# Substitutions in an antibody Fv against a PaaD-like protein

A loop tryptophan is the most distinctive residue of this site on the target, a PaaD-like protein (DUF59) from Acidobacteriaceae involved in Fe-S cluster assembly. The binder is an antibody Fv. All structures and binding changes here are computed predictions, not measurements.

Target sequence: MPLTEAEIRDALRDVYDPELPVNIVDLGLVYKVDLAADPDAPGLVPKQKVIIDLTLTTPGCPSHAQITEQIRNRLAGLQEVSTTEVNLVWEPKWSPARISLEAQQKLGIA

Starting Fv: VH: QITLKESGPTLVKPTQTLTLTCTFSGFALSSSNEGISWIRQPPGKALEWLASIYYYDVKANNPSLKSRLTVTKDTSKNQVVLTMTNMDPVDTATYYCARATLILGILAVFDIWGQGTLVTVSS VL: DIQMTQSPSSLSTSVGDRVTITCRASQDFAFATAWYQQKPGKAPKLLIYARNKLQSGVASRFSGSGSGTDFTFTISSLQPEDVATYFCQQSVGLDITFGQGTKLEIK

Backbone model:
């Protein structure tokens, strides 16, 4: 069965910022999730290409490579995913208002 | 013991370029959570953030002043340099450098400040 | 572009009184407020960060609270050494905005 955006976001909740005890979805770093059929992918299960628009709290920090690799590794565990493309985006600028209420509570802020 | 000190001219003429140096000790810019920021304060007026520079040469400038500001660092000397072009008498202020710390990796605050240097812009 | 409106601009009250200063942001910020104390001729001192967290070495009579666009700084019992100007601060990403300040005096 083809994956949904919600299922991809749920998987990405296993990916954490290297400096915060909060996953990248709850930090509001995942701006967009696109799914496209990949008819050229081999195998018996129909495959999808996943395209992620990812931002960071600090532009130019080398931790983006670590986060990007964790995204790719996590989604590679899904048999319906053929490739994962991660695009770093800077607009709109990230702000703390994008942090989920649940994550704010875990950080001791809300 | 962490200290920061601003140095540079105390008097500049209108249209000249101001160059200020922040020399810091007791820490190094070795973490993505640490940076140096420049903040100014006209006499009797509010604080105004100018620019920040962080460990990976990540920079931010006050949008209203961005065309006039350049910030650079020399980590081997523990120095950060602010350059501000086309100075005007309204730019007369005390100029501070401060350590910028990203609390929780995401919230910039200024936990340690230099003593400040008054820069007067006058004919 | 974030604007911070701080009130009152000045305040005169008595030793032992409760002092309340407010800061209103033009946009919603869940926790991105800090508070600074500045005594005449001195650099600002960080008192409160992340809306309500007390900086190390800061007296417990200082506190912060708030939600949405409205943030409050409180001195529970004013002391003579608290005469200063107080500034709120927000960050959006790496961009910083300060309030215009509140000058606190003792009657």
């Amino acid at each position: 069965m083809p994956l949904t955006e919600a299922e991809i976001r749920d998987a990405l909740r296993d990916v954490y910022d290297p400096e915060l005890p909060v996953n990248i979805v709850d930090l509001g770093l995942v701006y967009k999730v696109d799914l496209a059929a990949d008819p050229d992918a081999p195998g018996l299960v129909p495959k999808q290409k996943v395209i992620i628009d990812l931002t960071l709290t600090t532009p130019g920090c080398p931790s983006h490579a670590q986060i990007t690799e964790q995204i790719r590794n996590r989604l590679a565990g899904l048999q319906e995913v053929s490739t994962t493309e991660v695009n770093l985006v800077w607009e709109p600028k990230w702000s703390p208002a994008r942090i989920s209420l649940e994550a704010q509570q875990k950080l001791g802020i809300a | 013991q962490i200290t920061l000190k601003e140095s540079g001219p105390t008097l500049v003429k209108p249209t000249q370029t101001l160059t200020l140096t922040c020399t810091f000790s007791g820490f190094a810019l070795s973490s993505s959570n640490e940076g140096i920021s420049w903040i100014r304060q006209p006499p009797g007026k509010a604080l105004e953030w100018l620019a920040s520079i962080y460990y990976y040469d990540v920079k931010a400038n006050n949008p209203s002043l961005k065309s006039r500001l350049t910030v650079t660092k020399d980590t081997s000397k523990n120095q950060v340099v602010l350059t501000m072009t086309n100075m005007d008498p309204v730019d007369t202020a005390t100029y501070y450098c401060a350590r910028a710390t990203l609390i929780l990796g995401i919230l910039a605050v200024f936990d340690i400040w230099g003593q400040g240097t008054l820069v007067t812009v006058s004919s | 572009d974030i604007q911070m409106t701080q009130s009152p601009s000045s305040l005169s009250t008595s030793v032992g009184d409760r002092v309340t200063i407010t800061c209103r942001a033009s946009q919603d910020f869940a926790f991105a407020t800090a508070w600074y104390q500045q005594k005449p001729g001195k650099a600002p001192k960080l008192l409160i960060y992340a809306r309500n967290k007390l900086q190390s070495g800061v007296a417990s009579r200082f506190s912060g609270s708030g939600s949405g666009t409205d943030f409050t700084f409180t001195i529970s019992s004013l002391q003579p050494e608290d005469v200063a100007t107080y500034f709120c601060q927000q960050s959006v990403g790496l961009d910083i905005t300060f309030g215009q300040g509140t000058k606190l005096e003792i009657k």

Numbering runs sequentially along each chain and follows no antibody scheme. Each candidate is built on and compared with the parent sequence, meaning the best design so far.

## Heavy-chain S32->H and light-chain R51->M

Model output for heavy-chain S32->H with light-chain R51->M: impaired binding to the target. CDR-H1 gains an imidazole ring and CDR-L2 loses a positive charge. Neither this candidate nor the starting Fv is placed reliably on the target, so contacts cannot explain the result. Both substitutions are dropped.

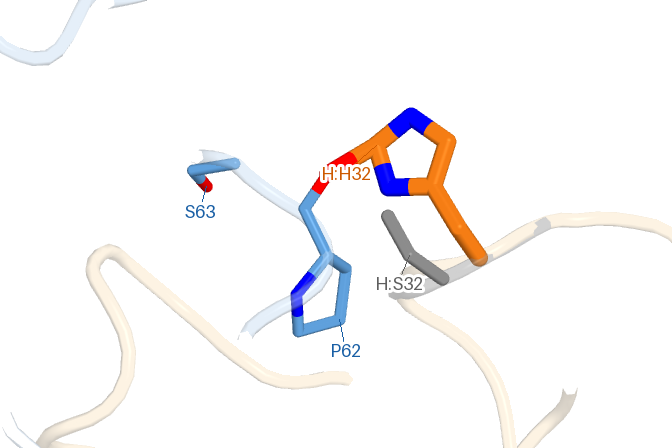
Heavy-chain S32->H near target P62 and S63, with the old binder laid onto the new pose, the old side chain gray, the new one orange and target residues blue. Throughout, dashed lines are the polar contacts of just the one model drawn; the discussion ignores those that don't recur across predictions.

## Light-chain N52->D and G93->E

So, the light-chain N52->D and G93->E candidate versus the parent sequence: the candidate is predicted to bind more weakly. The substitutions add negative charge to CDR-L2 and CDR-L3. The binding geometry remains uncertain and neither change is isolated, so the cause is open. The parent sequence stands.

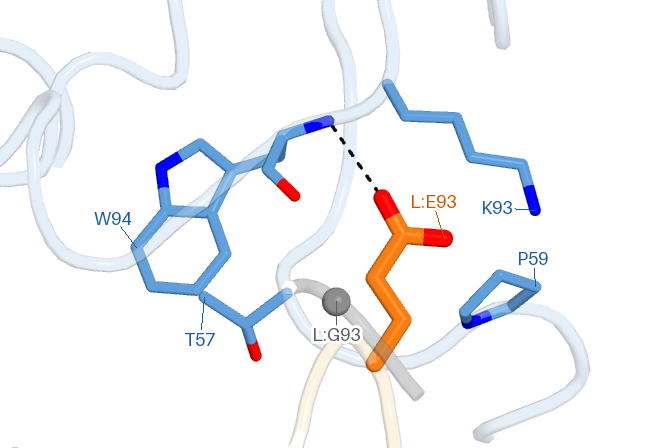
Light-chain G93->E with target T57, P59, K93 and W94.

## Light-chain R51->Y

Light-chain R51->Y is a predicted loss for binding. A flexible, positively charged side chain in CDR-L2 gives way to a neutral aromatic one. Arginine's reach or hydrogen-bond donors may matter, but no dependable pose is available to confirm this. Arginine stays.

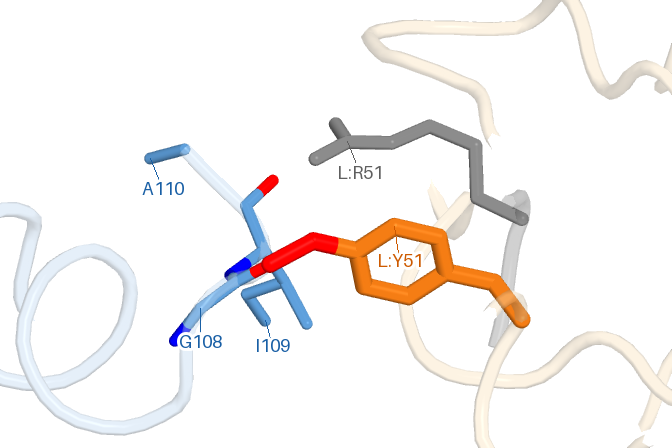
Light-chain R51->Y beside target G108, I109 and A110.

## Heavy-chain N33->G

For the heavy-chain N33->G candidate, modelled binding to the target deteriorates. Glycine removes an amide from CDR-H1 and may loosen the loop, although the complex is too uncertain to tie the result to a contact. The substitution is discarded.

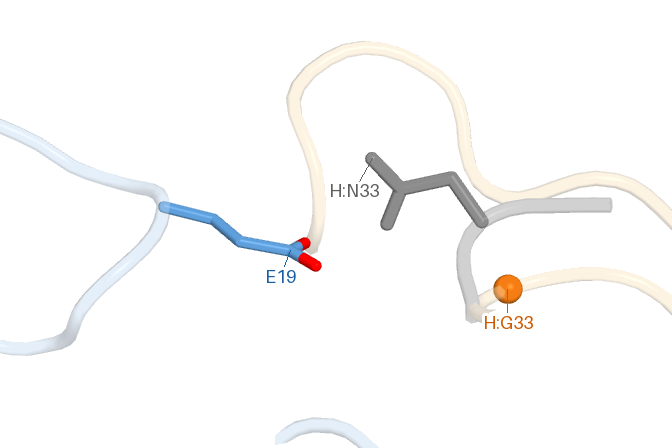
Heavy-chain N33->G near target E19.

## Light-chain R51->F

Entry for light-chain R51->F; relative to the parent sequence, predicted binding deteriorates. Again there is no trustworthy pose to interpret. Both phenylalanine and tyrosine fall short of arginine, which suggests that a ring, with or without a hydroxyl, is a poor replacement here. The starting Fv remains the parent sequence.

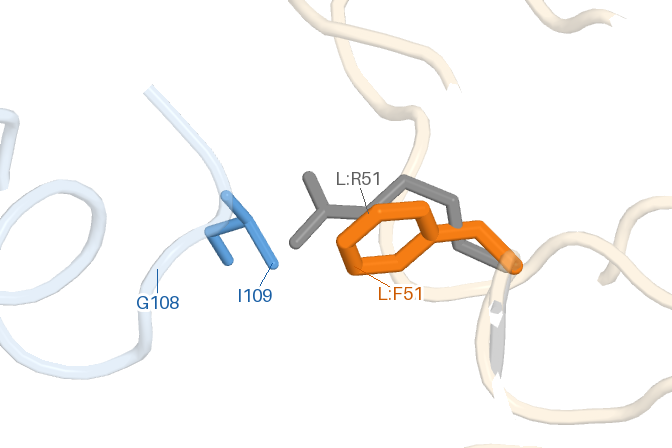
Light-chain R51->F near target G108 and I109, with the old binder superimposed on the new pose.

## Heavy-chain I106->F

Model output for heavy-chain I106->F: improved binding to the target. With isoleucine at this CDR-H3 position, the Fv has no well-defined placement. With phenylalanine it gains one, and the new ring nestles among target L20, T57, W94, P96 and I99.

This patch is mostly nonpolar, and a broad, flat ring plausibly fills it better than a smaller branched side chain. As the only change, F106 earns the credit and enters the parent sequence.

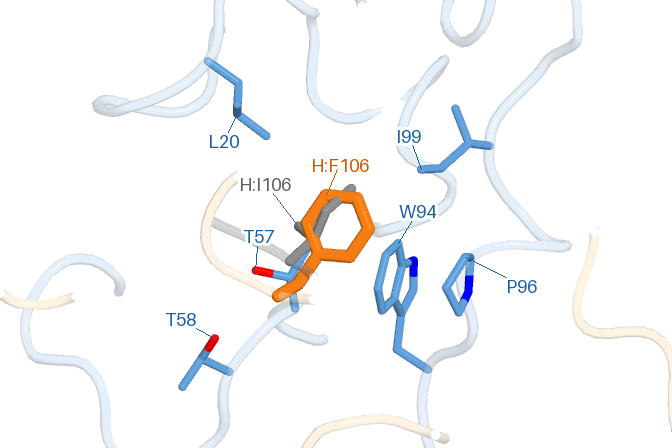
Heavy-chain I106->F among target L20, T57, T58, W94, P96 and I99.

## Heavy-chain Y56->N

So, the heavy-chain Y56->N candidate versus the parent sequence: they are predicted to bind about the same. The CDR-H2 tyrosine rests against target P62, which the shorter asparagine only grazes. The backbone hydrogen bond from heavy-chain G105 to target T58 also disappears. The contacts do not explain why these losses cost so little. Tyrosine is retained.

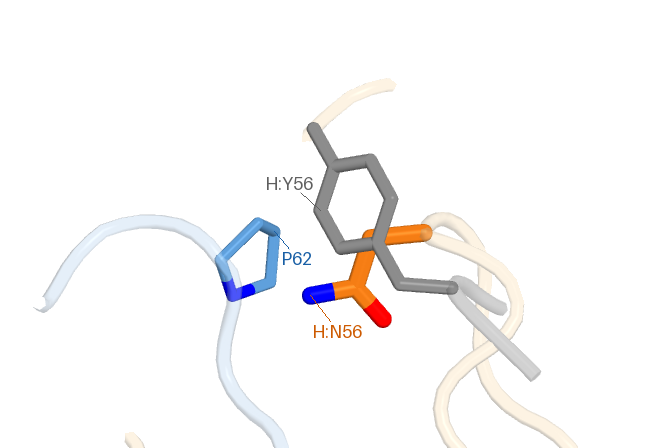
Heavy-chain Y56->N beside target P62.

## Light-chain S91->L and D95->S

Light-chain S91->L with D95->S is a computed loss for binding. In CDR-L3, leucine turns a marginal contact with target P96 into real packing, while serine at position 95 gives up the salt bridge to target K93. Elsewhere, heavy-chain V58 gains contact with target T58, but heavy-chain L104 leaves target I109, heavy-chain F106 leaves target L20, and light-chain D28 leaves target A97.

The missing charge pair is a plausible cause, though the larger leucine could also be shifting the interface. Neither substitution is kept.

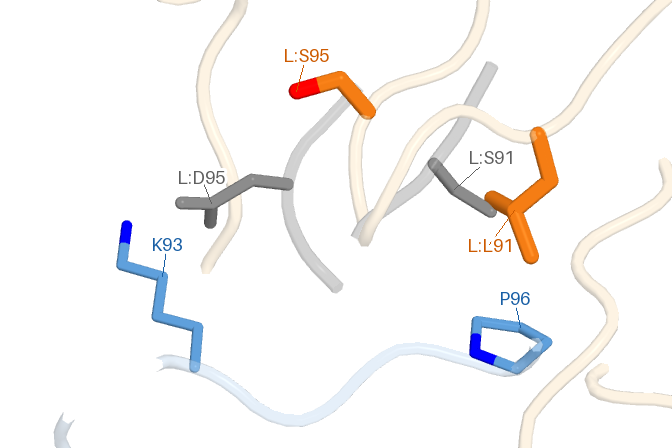
Light-chain D95->S and S91->L with target K93 and P96.

## Light-chain F29->L and G93->H

For the light-chain F29->L and G93->H candidate, binding to the target is expected to improve greatly. In CDR-L3, glycine offers a backbone-to-backbone hydrogen bond with target W94. Histidine also bonds to that backbone and adds packing against target K93. In CDR-L1, phenylalanine only brushes target P96, and leucine makes no lasting contact.

Light-chain A30 now meets target P96, while heavy-chain L104 loses target L107 and light-chain D28 loses target A97. The gain could come from histidine's added surface, from a resettled CDR-L1, or from both. The two substitutions are carried forward.

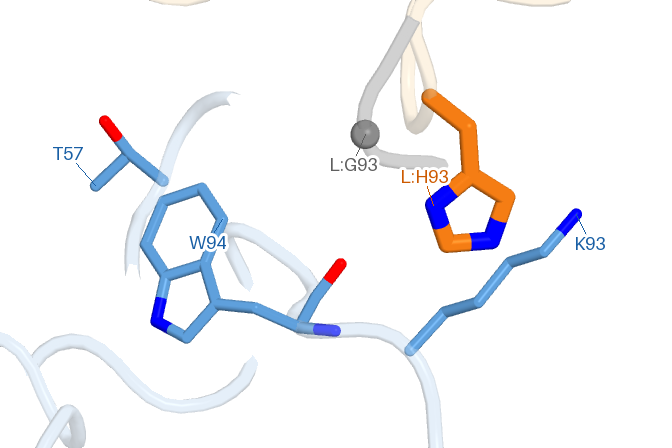
Light-chain G93->H with target T57, K93 and W94.

## Heavy-chain S31->T and A108->P

Entry for heavy-chain S31->T with A108->P; relative to the parent sequence, predicted binding is essentially unchanged. These positions, in CDR-H1 and CDR-H3, have no persistent target contact before or after, which may explain the tolerance. Heavy-chain L104 slips off target L20 and light-chain A30 off target P96, at little apparent cost. The pair is not adopted.

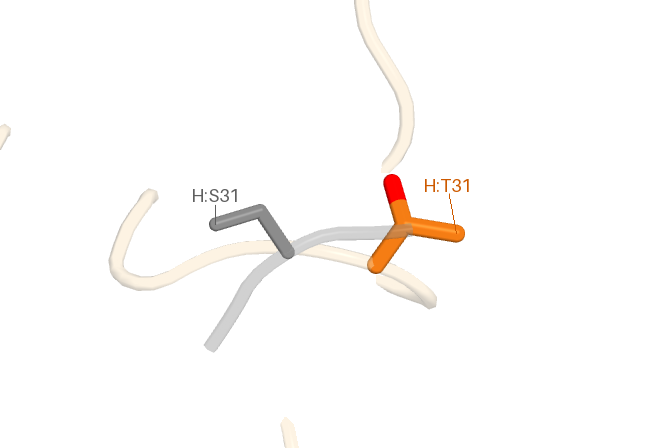
Heavy-chain S31->T, with no target residue close enough to draw.

## Light-chain T33->V

Model output for light-chain T33->V: practically unaltered binding to the target. Valine keeps threonine's branched shape and trades its hydroxyl for a methyl group. Neither residue steadily engages the target from this CDR-L1 position, consistent with the neutral result. Threonine stays.

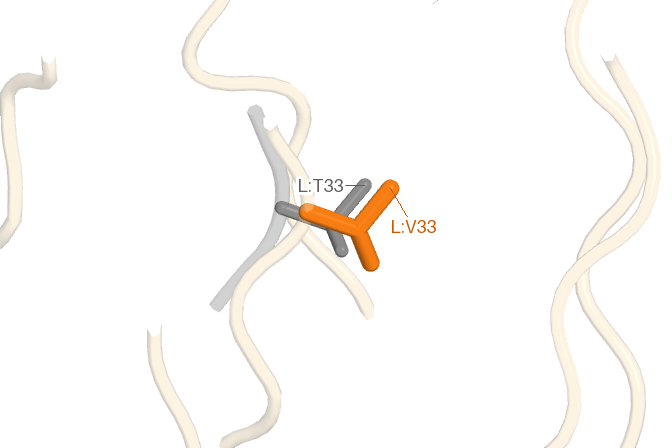
Light-chain T33->V, with no target residue within drawing range.

## Heavy-chain L104->R and light-chain H93->N

So, the heavy-chain L104->R and light-chain H93->N candidate versus the parent sequence: its computed binding is weaker. The CDR-H3 leucine lies against target L20 and I109, whereas arginine contacts target L107 instead. In CDR-L3, asparagine packs against target K93 and W94 but lacks histidine's hydrogen bond to the W94 backbone. Contact with target P96 passes from light-chain A30 to A32.

A charged group probably suits these aliphatic target residues poorly, but the lost hydrogen bond may also contribute. Both substitutions are dropped.

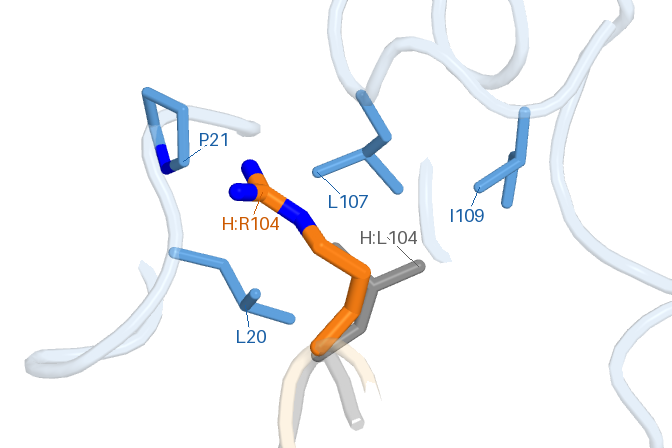
Heavy-chain L104->R among target L20, P21, L107 and I109.

## Heavy-chain S32->K and light-chain V92->A

Heavy-chain S32->K with light-chain V92->A is a predicted gain for binding. The CDR-H1 serine hydrogen-bonds to target E19. Lysine forms a salt bridge with that glutamate and lies along both it and target C61. In CDR-L3, valine sits against target S95 and P96, while alanine only skims these and W94.

Light-chain D28 regains target A97, light-chain A32 replaces A30 on target P96, and light-chain H93 loses its hydrogen bond to target W94. The new charge pair is a likely contributor, although the smaller alanine may also let CDR-L1 settle differently. Both substitutions join the parent sequence.

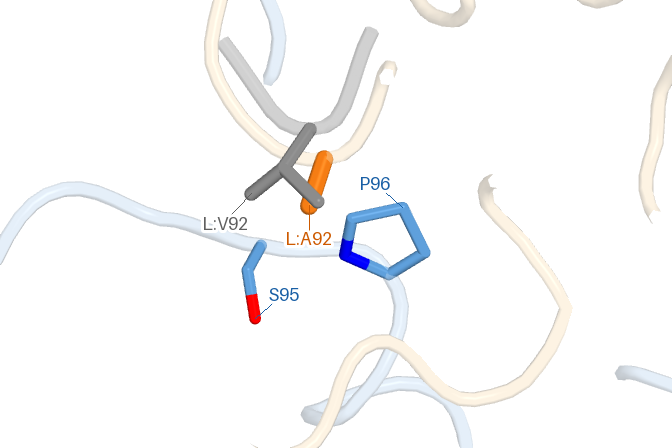
Light-chain V92->A beside target S95 and P96.

## Heavy-chain G105->L and light-chain A32->M

For the heavy-chain G105->L and light-chain A32->M candidate, modelled binding to the target deteriorates sharply. Leucine in CDR-H3 keeps glycine's backbone hydrogen bond to target T58 and adds contact with target E19. Methionine in CDR-L1 rests on target P96, as alanine does.

The losses lie elsewhere. Light-chain A30 comes off target A97, light-chain F31 comes off target Q104, and light-chain H93 trades target S95 for W94. Added bulk at either position may displace its neighbours, or CDR-H3 may need glycine's backbone freedom. The small residues are retained.

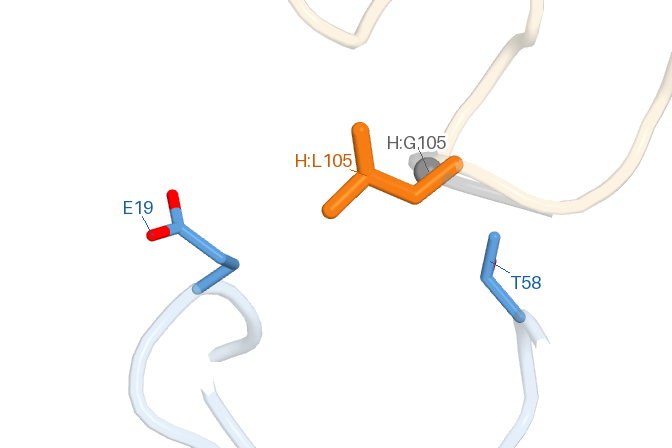
Heavy-chain G105->L with target E19 and T58.

## Heavy-chain A28->S and Y55->W

Entry for heavy-chain A28->S with Y55->W; relative to the parent sequence, predicted binding stays about level. Position 28 in CDR-H1 makes no stable target contact with either residue. In CDR-H2, tyrosine likewise has none, and tryptophan only just reaches target C61. Both positions appear peripheral, and the parent sequence is unchanged.

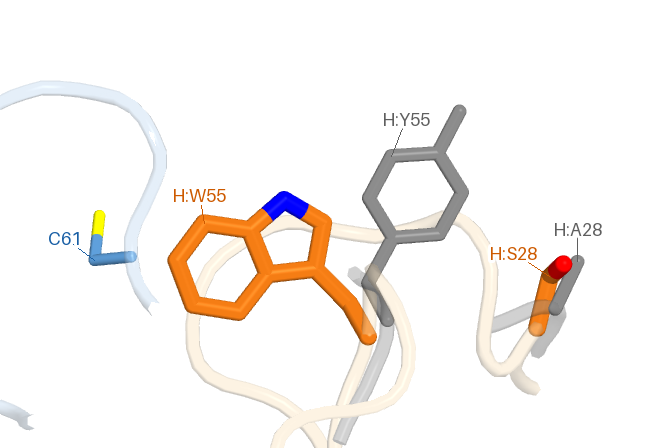
Heavy-chain Y55->W and A28->S, with target C61 drawn.

## The best design

The best design carries heavy-chain S32->K and I106->F together with light-chain F29->L, V92->A and G93->H. It is predicted to bind far better than the starting Fv, and its interface is modelled with confidence.

Final Fv: VH: QITLKESGPTLVKPTQTLTLTCTFSGFALSSKNEGISWIRQPPGKALEWLASIYYYDVKANNPSLKSRLTVTKDTSKNQVVLTMTNMDPVDTATYYCARATLILGFLAVFDIWGQGTLVTVSS VL: DIQMTQSPSSLSTSVGDRVTITCRASQDLAFATAWYQQKPGKAPKLLIYARNKLQSGVASRFSGSGSGTDFTFTISSLQPEDVATYFCQQSAHLDITFGQGTKLEIK

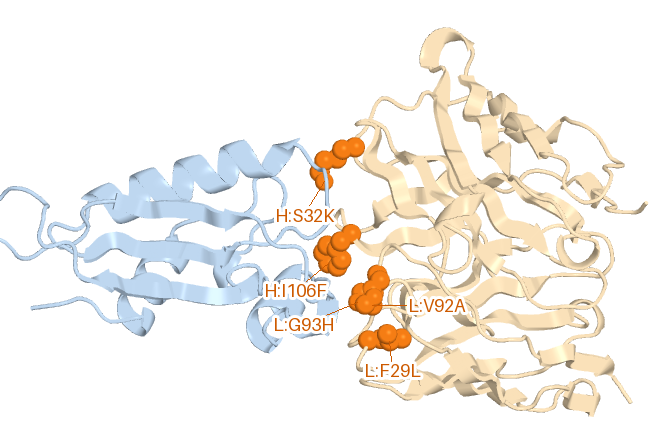
The whole final complex, with the target pale blue, the binder pale orange and the side chains that differ from the start as orange spheres.

## What this target wants from a binder

The predictions favor a nonpolar centre supplied by CDR-H3. Heavy-chain F106, the only gain traced to a single substitution, sets an aromatic ring against target L20, T57, W94, P96 and I99. Beside it, heavy-chain L104 covers target L20 and I109. Light-chain F31 adds another ring against target P96, I99, Q104 and I109, though no candidate tests it.

Around this centre, the models favor complementary charges, with heavy-chain K32 facing target E19 and light-chain D95 facing target K93, which light-chain H93 also contacts. The evidence for each comes from paired substitutions. Light-chain R51 and K53 hydrogen-bond to the backbone of target I109 and G108 respectively, suggesting that long donor side chains suit this edge.

The predictions argue against aromatic rings at light-chain position 51 and glycine at heavy-chain position 33. Less directly, they discourage putting a charge at heavy-chain position 104, removing the acid at light-chain position 95, or enlarging heavy-chain G105 and light-chain A32 together. The substitutions tried at heavy-chain positions 28, 31, 55, 56 and 108 and light-chain position 33 leave predicted binding about the same.